User: The target is the DNA breaking-rejoining protein from Enterobacteriaceae, possibly just one domain of it: MARPNTYSERKAAVRLIITAAKERGRITTRQAAEILGLHLNTVEKYFRDAERSGEVIRHGKCGLFRDYRATIDFDMERFSRQYGKGK

The starting binder is a nanobody: QLQLVESGGGLVQPGGSLRLSCEASGFPVSNYDMYWYRQAPGKQRELVAFITTDGSTSYADSVKGRFTISRDNAKNTVYLQMNSLRPEDTAIYYCVTYATLGPLGGLYWGKGTPVTVSS

Structure prediction before any mutation:
Amino acid sequence: MARPNTYSERKAAVRLIITAAKERGRITTRQAAEILGLHLNTVEKYFRDAERSGEVIRHGKCGLFRDYRATIDFDMERFSRQYGKGK
Amino acid sequence: QLQLVESGGGLVQPGGSLRLSCEASGFPVSNYDMYWYRQAPGKQRELVAFITTDGSTSYADSVKGRFTISRDNAKNTVYLQMNSLRPEDTAIYYCVTYATLGPLGGLYWGKGTPVTVSS
């Protein structure tokens, strides 16, 4: 059985999530769960910690983003793909 | 292209000291949070210590006060100074970082350096 995460292990995971969001521009709870080998419920808690750090931005259900600019780029890409596909 | 190579492990008596090194290639260690993990036979990996890009450090309770993580940016190397070693510190020690989320996204592990603390 896996032991519970310690406080320091939680801090490390939150730092890894922040790093992933910054490097990629965006990370979802599913992606972080796969990368860290954690349950989604645990990752959801850690995403709240990452958001509270002020280093990354949570954008609805779309994940954690590097910054506000990254959320805009994401939304612009979604609009472009949606309209291109419809036409 | 990202590589992490650990060295400095070995056999040491209880109470002894070792200094582990992690030399990084393909990225500057100053730009990434750097982590030491260890894994004893038959056990899950556990965090030992990490150092952030701004130089802040964090330690597992089991090693606090005995181990020190540090970074030498000129040598692109991260160190783990291990003092007052105990048999329960016996493990393979891994240097770890998170790389870009491109095709390789996720944690990058070195190949590890074994440490045995035994009489």

Where do they meet?

Advisor: On a helical surface of the target. All structures and binding outcomes here are computational predictions, and none is measured. Numbering runs sequentially along each chain, not by an antibody scheme.

The middle of the site is largely nonpolar. There, binder Y35 in CDR1 rests on target A12 and L16, and binder F50 in CDR2 covers target K11, A12 and R15. From CDR3, binder Y98 lies against target T19, A20 and I35, and binder L107 against target L16.

Charged residues border this patch. Binder D33 forms a salt bridge with target R15, and binder Y32 leans on target E23. The framework also takes part: binder L47 meets target S8, E9 and A12, Q44 touches target A2, and E46 pairs with target R3.

User: Call the best design so far the parent. In the first trial, is the interaction likely to be reinforced by the binder edits Y35→L + T100→K?

Advisor: No, likely undermined. In the parent, Y35 covers target A12 and L16, while T100 in CDR3 grazes target E23. The variant has no reliable pose, so its contacts are unknown. Leucine may cover the patch less well, but either edit could be responsible.

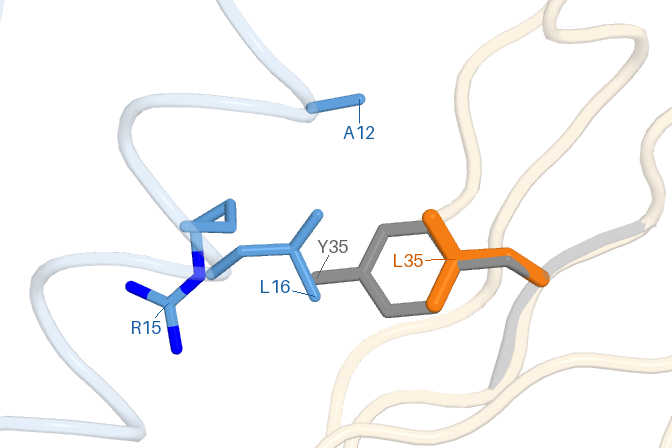
Y35→L on the parent's pose, with the old side chain gray, the new one orange and target A12, R15 and L16 blue. Each close-up shows one of several predicted models, with close polar atoms joined by dashes; the text follows the consensus of the predictions, so the two can differ.

User: Does Y32→R + F50→E improve predicted binding, or is it a liability?

Advisor: It's a predicted liability. The edits remove the rings lying on target E23 and on target K11, A12 and R15. The new charges look complementary to those neighbors, yet no dependable pose emerges. Charge may be a poor substitute for ring packing, though this trial cannot separate the edits.

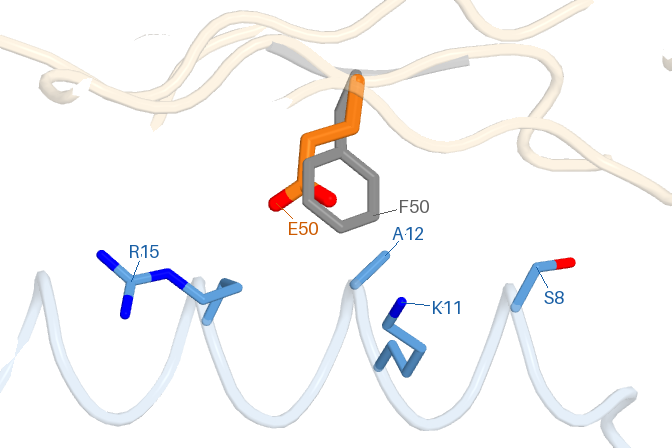
F50→E on the parent's pose, near target S8, K11, A12 and R15.

User: Is the L101→D variant expected to bind worse than the parent?

Advisor: No, it's predicted to bind better, and the edit is carried forward. This CDR3 position has no lasting target contact with either side chain, so contacts don't explain the gain. Aspartate might suit an exposed loop, or a site bearing several positive charges, better than leucine does.

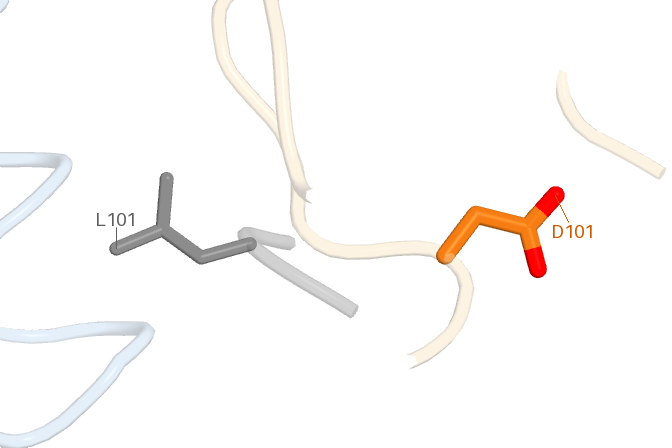
L101→D, with no target residue close enough to draw.

User: Is the interaction likely to be reinforced by Y35→K + Y59→K?

Advisor: No, likely undermined severely. The parent's Y35 sits on target A12 and L16, and its Y59 in CDR2 makes a backbone hydrogen bond to target S8. The variant cannot be placed with confidence. A charge on the nonpolar patch is a plausible cause, but Y59→K may contribute.

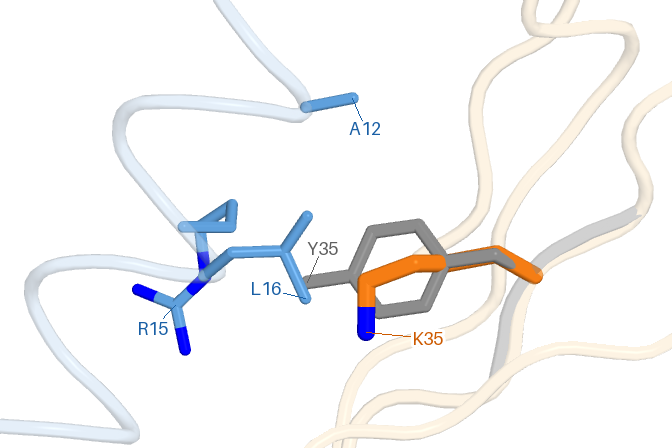
Y35→K on the parent's pose, near target A12, R15 and L16.

User: Does P103→S + L104→T help binding in the model, or hurt it?

Advisor: It improves predicted binding, and both CDR3 edits join the parent. Position 103 has no persistent target contact before or after, and 104 only brushes target R24 either way. The contacts offer no explanation, and this trial alone credits neither edit.

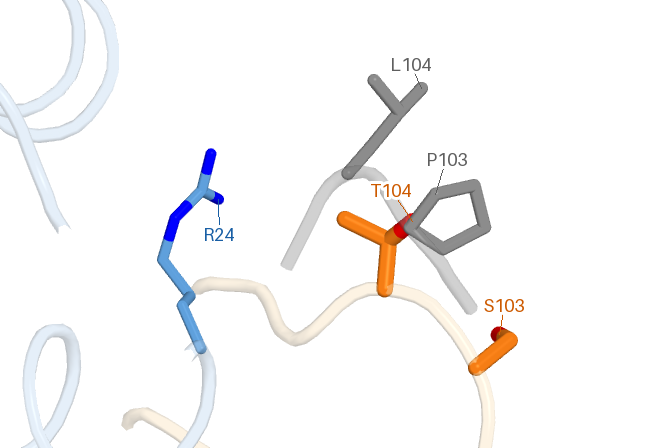
P103→S + L104→T, shown with target R24.

User: Is the S58→Y variant predicted to bind worse than the parent?

Advisor: No, they're comparable in the model, so S58 stays. This CDR2 serine skims target S8 and K11, whereas tyrosine settles against K11. Meanwhile, binder Q44 loses its contact with target A2 and its hydrogen bond to the target R3 backbone, and binder L47 loses a backbone hydrogen bond to target E9. The gain and losses may cancel.

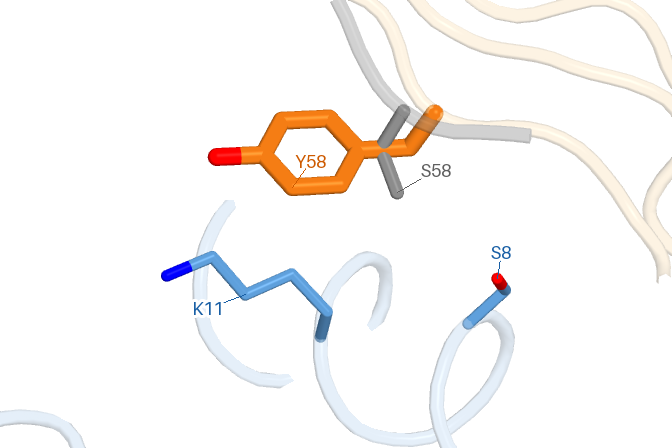
S58→Y beside target S8 and K11.

User: Is T104→L likely to reinforce the interaction?

Advisor: No, it likely undermines it, so T104 stays. Threonine lightly touches target R24, while the restored leucine holds no steady contact, and binder Q44 comes away from target A2. This reversal isolates position 104: threonine helps, at least alongside S103, perhaps because a small polar group suits the site's charged edge.

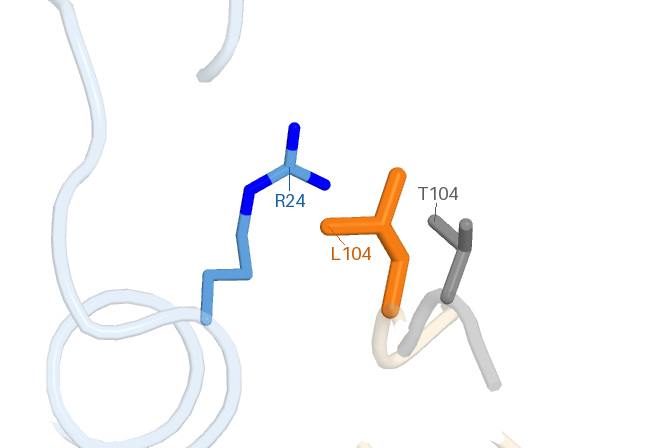
T104→L beside target R24.

User: Does Y98→F improve predicted binding, or is it a liability?

Advisor: Neither; it's modelled as neutral, and the parent keeps Y98. Both rings lie against target T19, A20, E23 and I35. Phenylalanine also reaches target R24, to which binder G105 gains a backbone hydrogen bond, without net benefit. The tyrosine hydroxyl appears dispensable here.

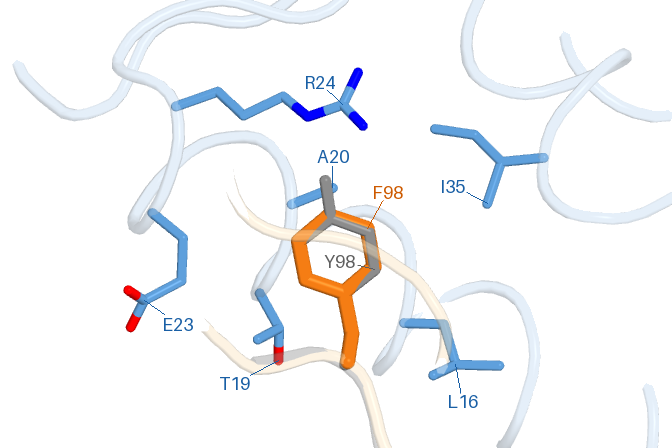
Y98→F among target T19, A20, E23, R24 and I35.

User: Is the Y32→N + Y98→H variant expected to bind worse than the parent?

Advisor: Yes, far worse by prediction. Both parent tyrosines touch target E23, and Y98 also covers target T19, A20 and I35. No trustworthy pose remains. Smaller polar side chains probably cover this surface poorly, though the cost cannot be divided between them.

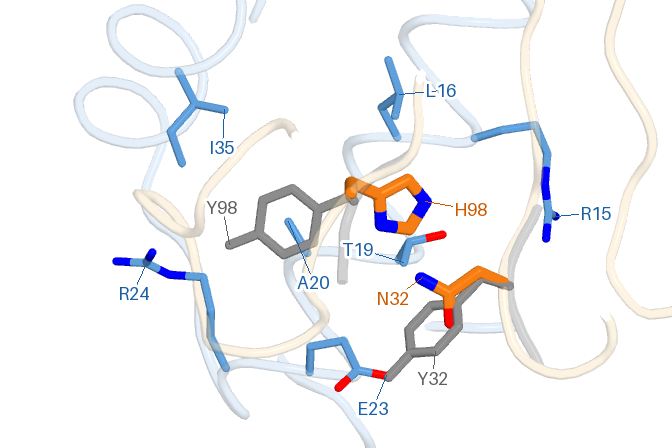
Y32→N + Y98→H on the parent's pose, near target T19, A20, E23 and I35.

User: Is the interaction likely to be reinforced by Y98→T + L107→W?

Advisor: No, likely weakened a great deal. Threonine replaces the ring spanning target T19, A20, E23 and I35, and tryptophan adds bulk where L107 meets target L16. With no credible pose to inspect, lost packing and crowding both remain possible causes.

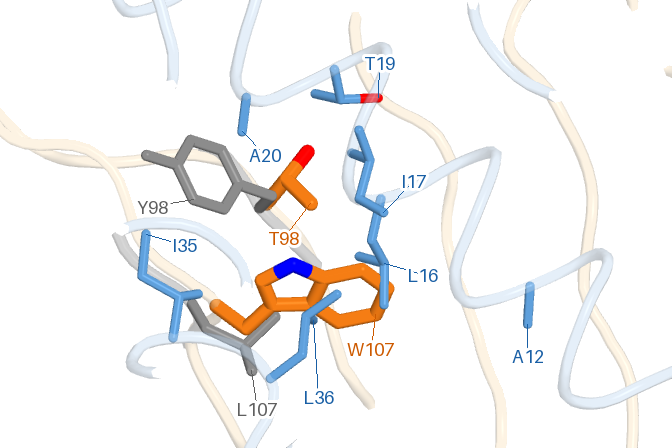
Y98→T + L107→W on the parent's pose, near target L16, T19, A20 and I35.

User: Does Y98→N alone help or hurt modelled binding?

Advisor: It's a large predicted liability. The ring over target T19, A20, E23 and I35 is gone, and the model finds no convincing placement. Since phenylalanine is tolerated and asparagine is not, this position seems to need a broad hydrophobic face.

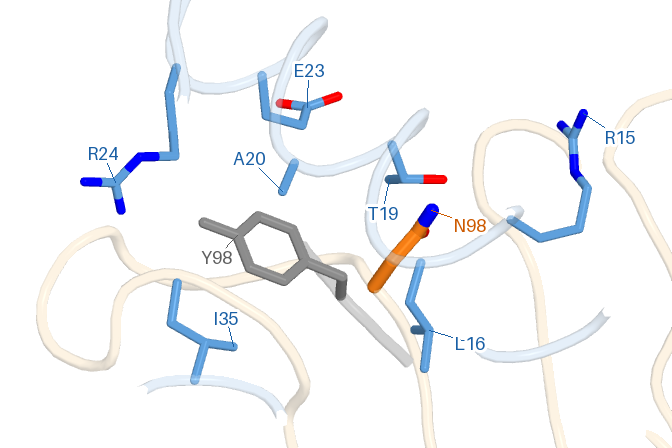
Y98→N on the parent's pose, near target T19, A20, E23 and I35.

User: Is the Y35→S variant predicted to bind worse than the parent?

Advisor: Yes, it's predicted to be far worse. In this parent, Y35 lies against target A12, R15 and L16 and hydrogen-bonds to the L16 backbone. Serine keeps no stable contact. It also has a hydroxyl, but is presumably too short to reach the helix.

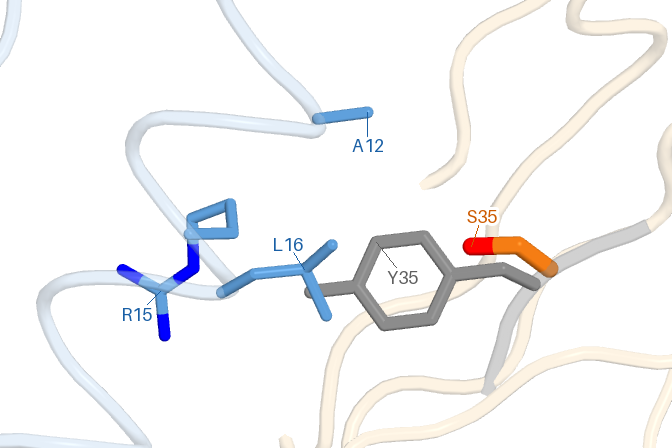
Y35→S beside target A12, R15 and L16.

User: Is Y35→D likely to reinforce the interaction?

Advisor: No, it likely undermines it badly. Aspartate removes the ring that meets target A12, R15 and L16, and the pose becomes uncertain. Although R15 is positive, a short charged group probably fits poorly against the alanine and leucine, where it would have to shed water.

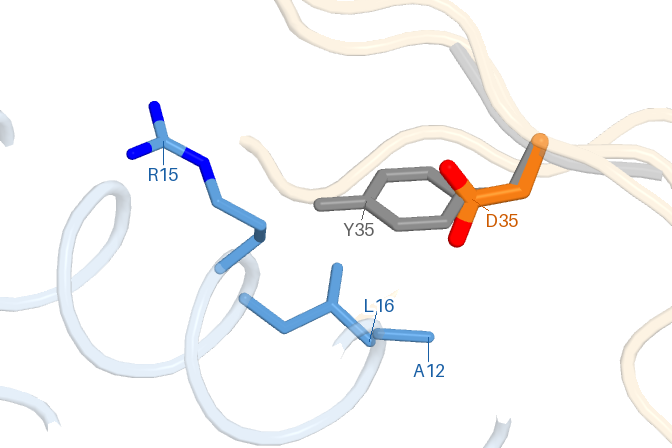
Y35→D on the parent's pose, near target A12, R15 and L16.

User: Does Y35→M improve predicted binding, or is it a liability?

Advisor: It's a major liability in the model. Methionine still contacts target A12 and L16, and binder Y98 gains contact with target R24. However, the packing against target R15 and the hydrogen bond to the L16 backbone are lost. Hydrophobicity alone seems insufficient: tyrosine's ring, its hydroxyl or both appear to matter.

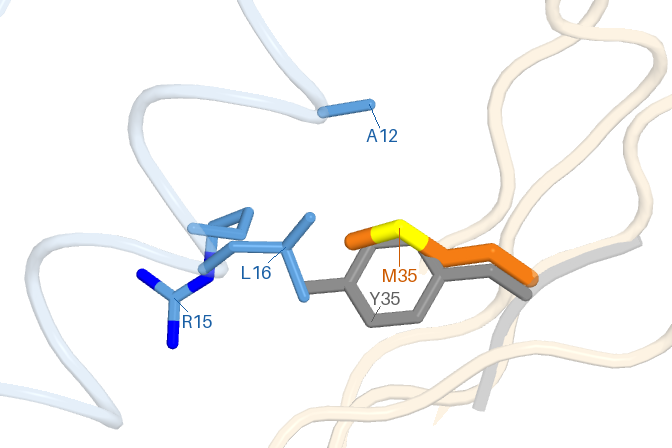
Y35→M beside target A12, R15 and L16.

User: Is the D33→E + T100→R variant expected to bind worse than the parent?

Advisor: Yes, its predicted binding is much worse. The parent's D33 forms a salt bridge with target R15, and its T100 rests on target E23. Both replacements could pair with those charges in principle, but the variant has no reliable pose. Either longer side chain may be a poor geometric fit.

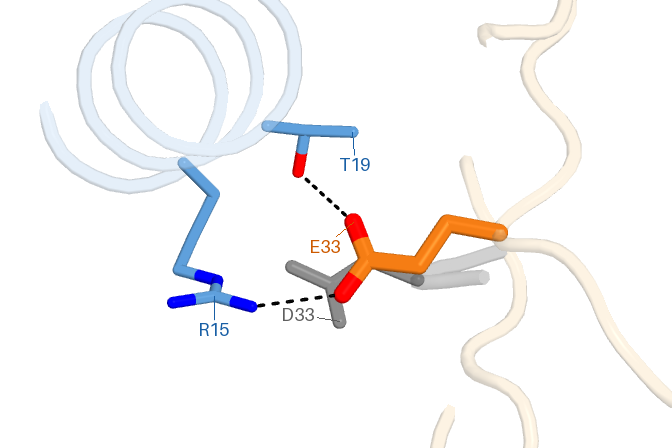
D33→E beside target R15 and T19.

User: Is the interaction likely to be reinforced by Y35→D + S58→Q?

Advisor: No, likely undermined severely. The tyrosine on target A12, R15 and L16 is replaced, as is the serine skimming target S8 and K11, and the new contacts cannot be determined. Y35→D alone already causes a large predicted loss, so this says little about glutamine except that it brings no rescue.

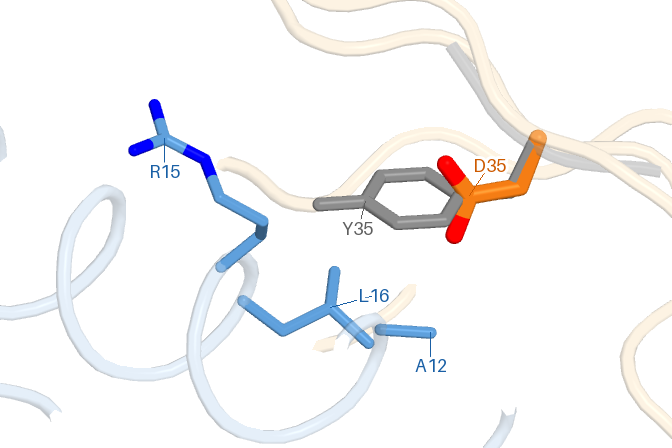
Y35→D on the parent's pose, near target A12, R15 and L16.

User: Does G105→A help binding in the model, or hurt it?

Advisor: It improves predicted binding and is carried forward. This CDR3 glycine grazes target R24, and alanine grazes E23 as well. Nearby, binder T100 gains two hydrogen bonds to target E23, one through its own backbone. Binder Q44 loses its contacts with target A2 and R3, and binder L47 its backbone hydrogen bond to target E9. Alanine restricts the backbone more than glycine does, so it may steady the loop in a shape that presents T100.

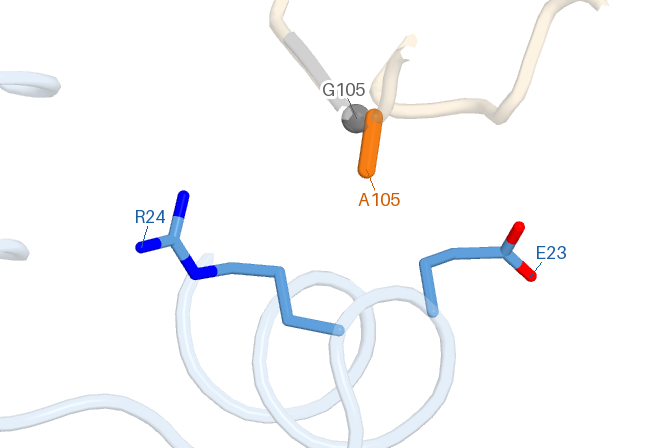
G105→A beside target E23 and R24.

User: Is the Y32→R variant predicted to bind worse than the parent?

Advisor: Yes, worse in the model. Tyrosine's packing against target E23 gives way to a salt bridge, and binder L107 gains contact with target L16. A salt bridge at the rim competes with water, so it may be worth less than the ring it replaces.

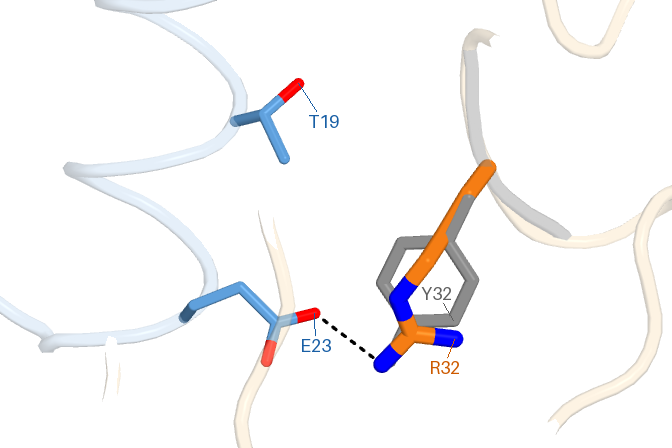
Y32→R beside target T19 and E23.

User: Is S58→R likely to reinforce the interaction?

Advisor: No, it likely undermines it greatly. Serine lightly touches target S8 and K11, while the arginine variant has no dependable placement. Bulky tyrosine is tolerated here in an earlier parent, so repulsion from target K11 is a more plausible cause than size alone.

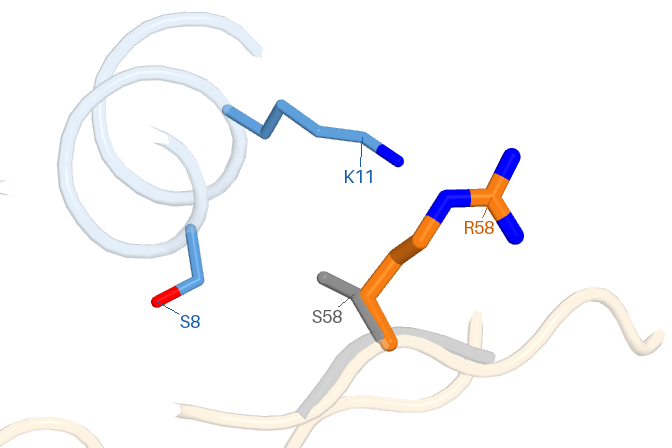
S58→R on the parent's pose, near target S8 and K11.

User: Which design is best overall?

Advisor: The one carrying L101→D + P103→S + L104→T + G105→A, all in CDR3. It is predicted to bind far better than the start, with a confidently modelled interface.

Its sequence is: QLQLVESGGGLVQPGGSLRLSCEASGFPVSNYDMYWYRQAPGKQRELVAFITTDGSTSYADSVKGRFTISRDNAKNTVYLQMNSLRPEDTAIYYCVTYATDGSTAGLYWGKGTPVTVSS

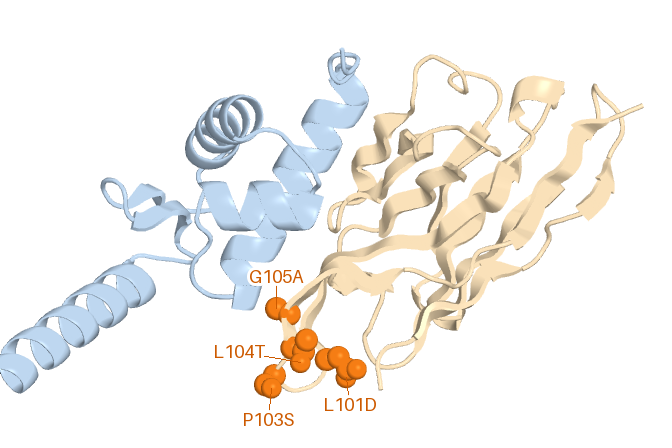
The final complex, with the target pale blue, the binder pale orange and side chains that differ from the start as orange spheres.

User: What does this target want from a binder?

Advisor: The predictions favor aromatic cover for its nonpolar patch: tyrosine at binder 35 over target A12 and L16, and tyrosine or phenylalanine at binder 98 over target T19, A20, E23 and I35. Binder L47 and F50 meet the target around A12, and binder L107 ends up on target I35, though none is tested alone.

Around that core, the favored design keeps binder D33 paired with target R15, while binder Y32 leans on target E23 and binder T100 hydrogen-bonds to it. The predicted gains come from loop positions that hardly touch the target: aspartate at 101, threonine at 104 alongside serine at 103, and alanine at 105.

The predictions argue against replacing binder Y35, even with hydrophobic methionine, against a small polar residue at 98, and against arginine at 58 near target K11. They also disfavor trading the ring at binder 32 for a salt bridge.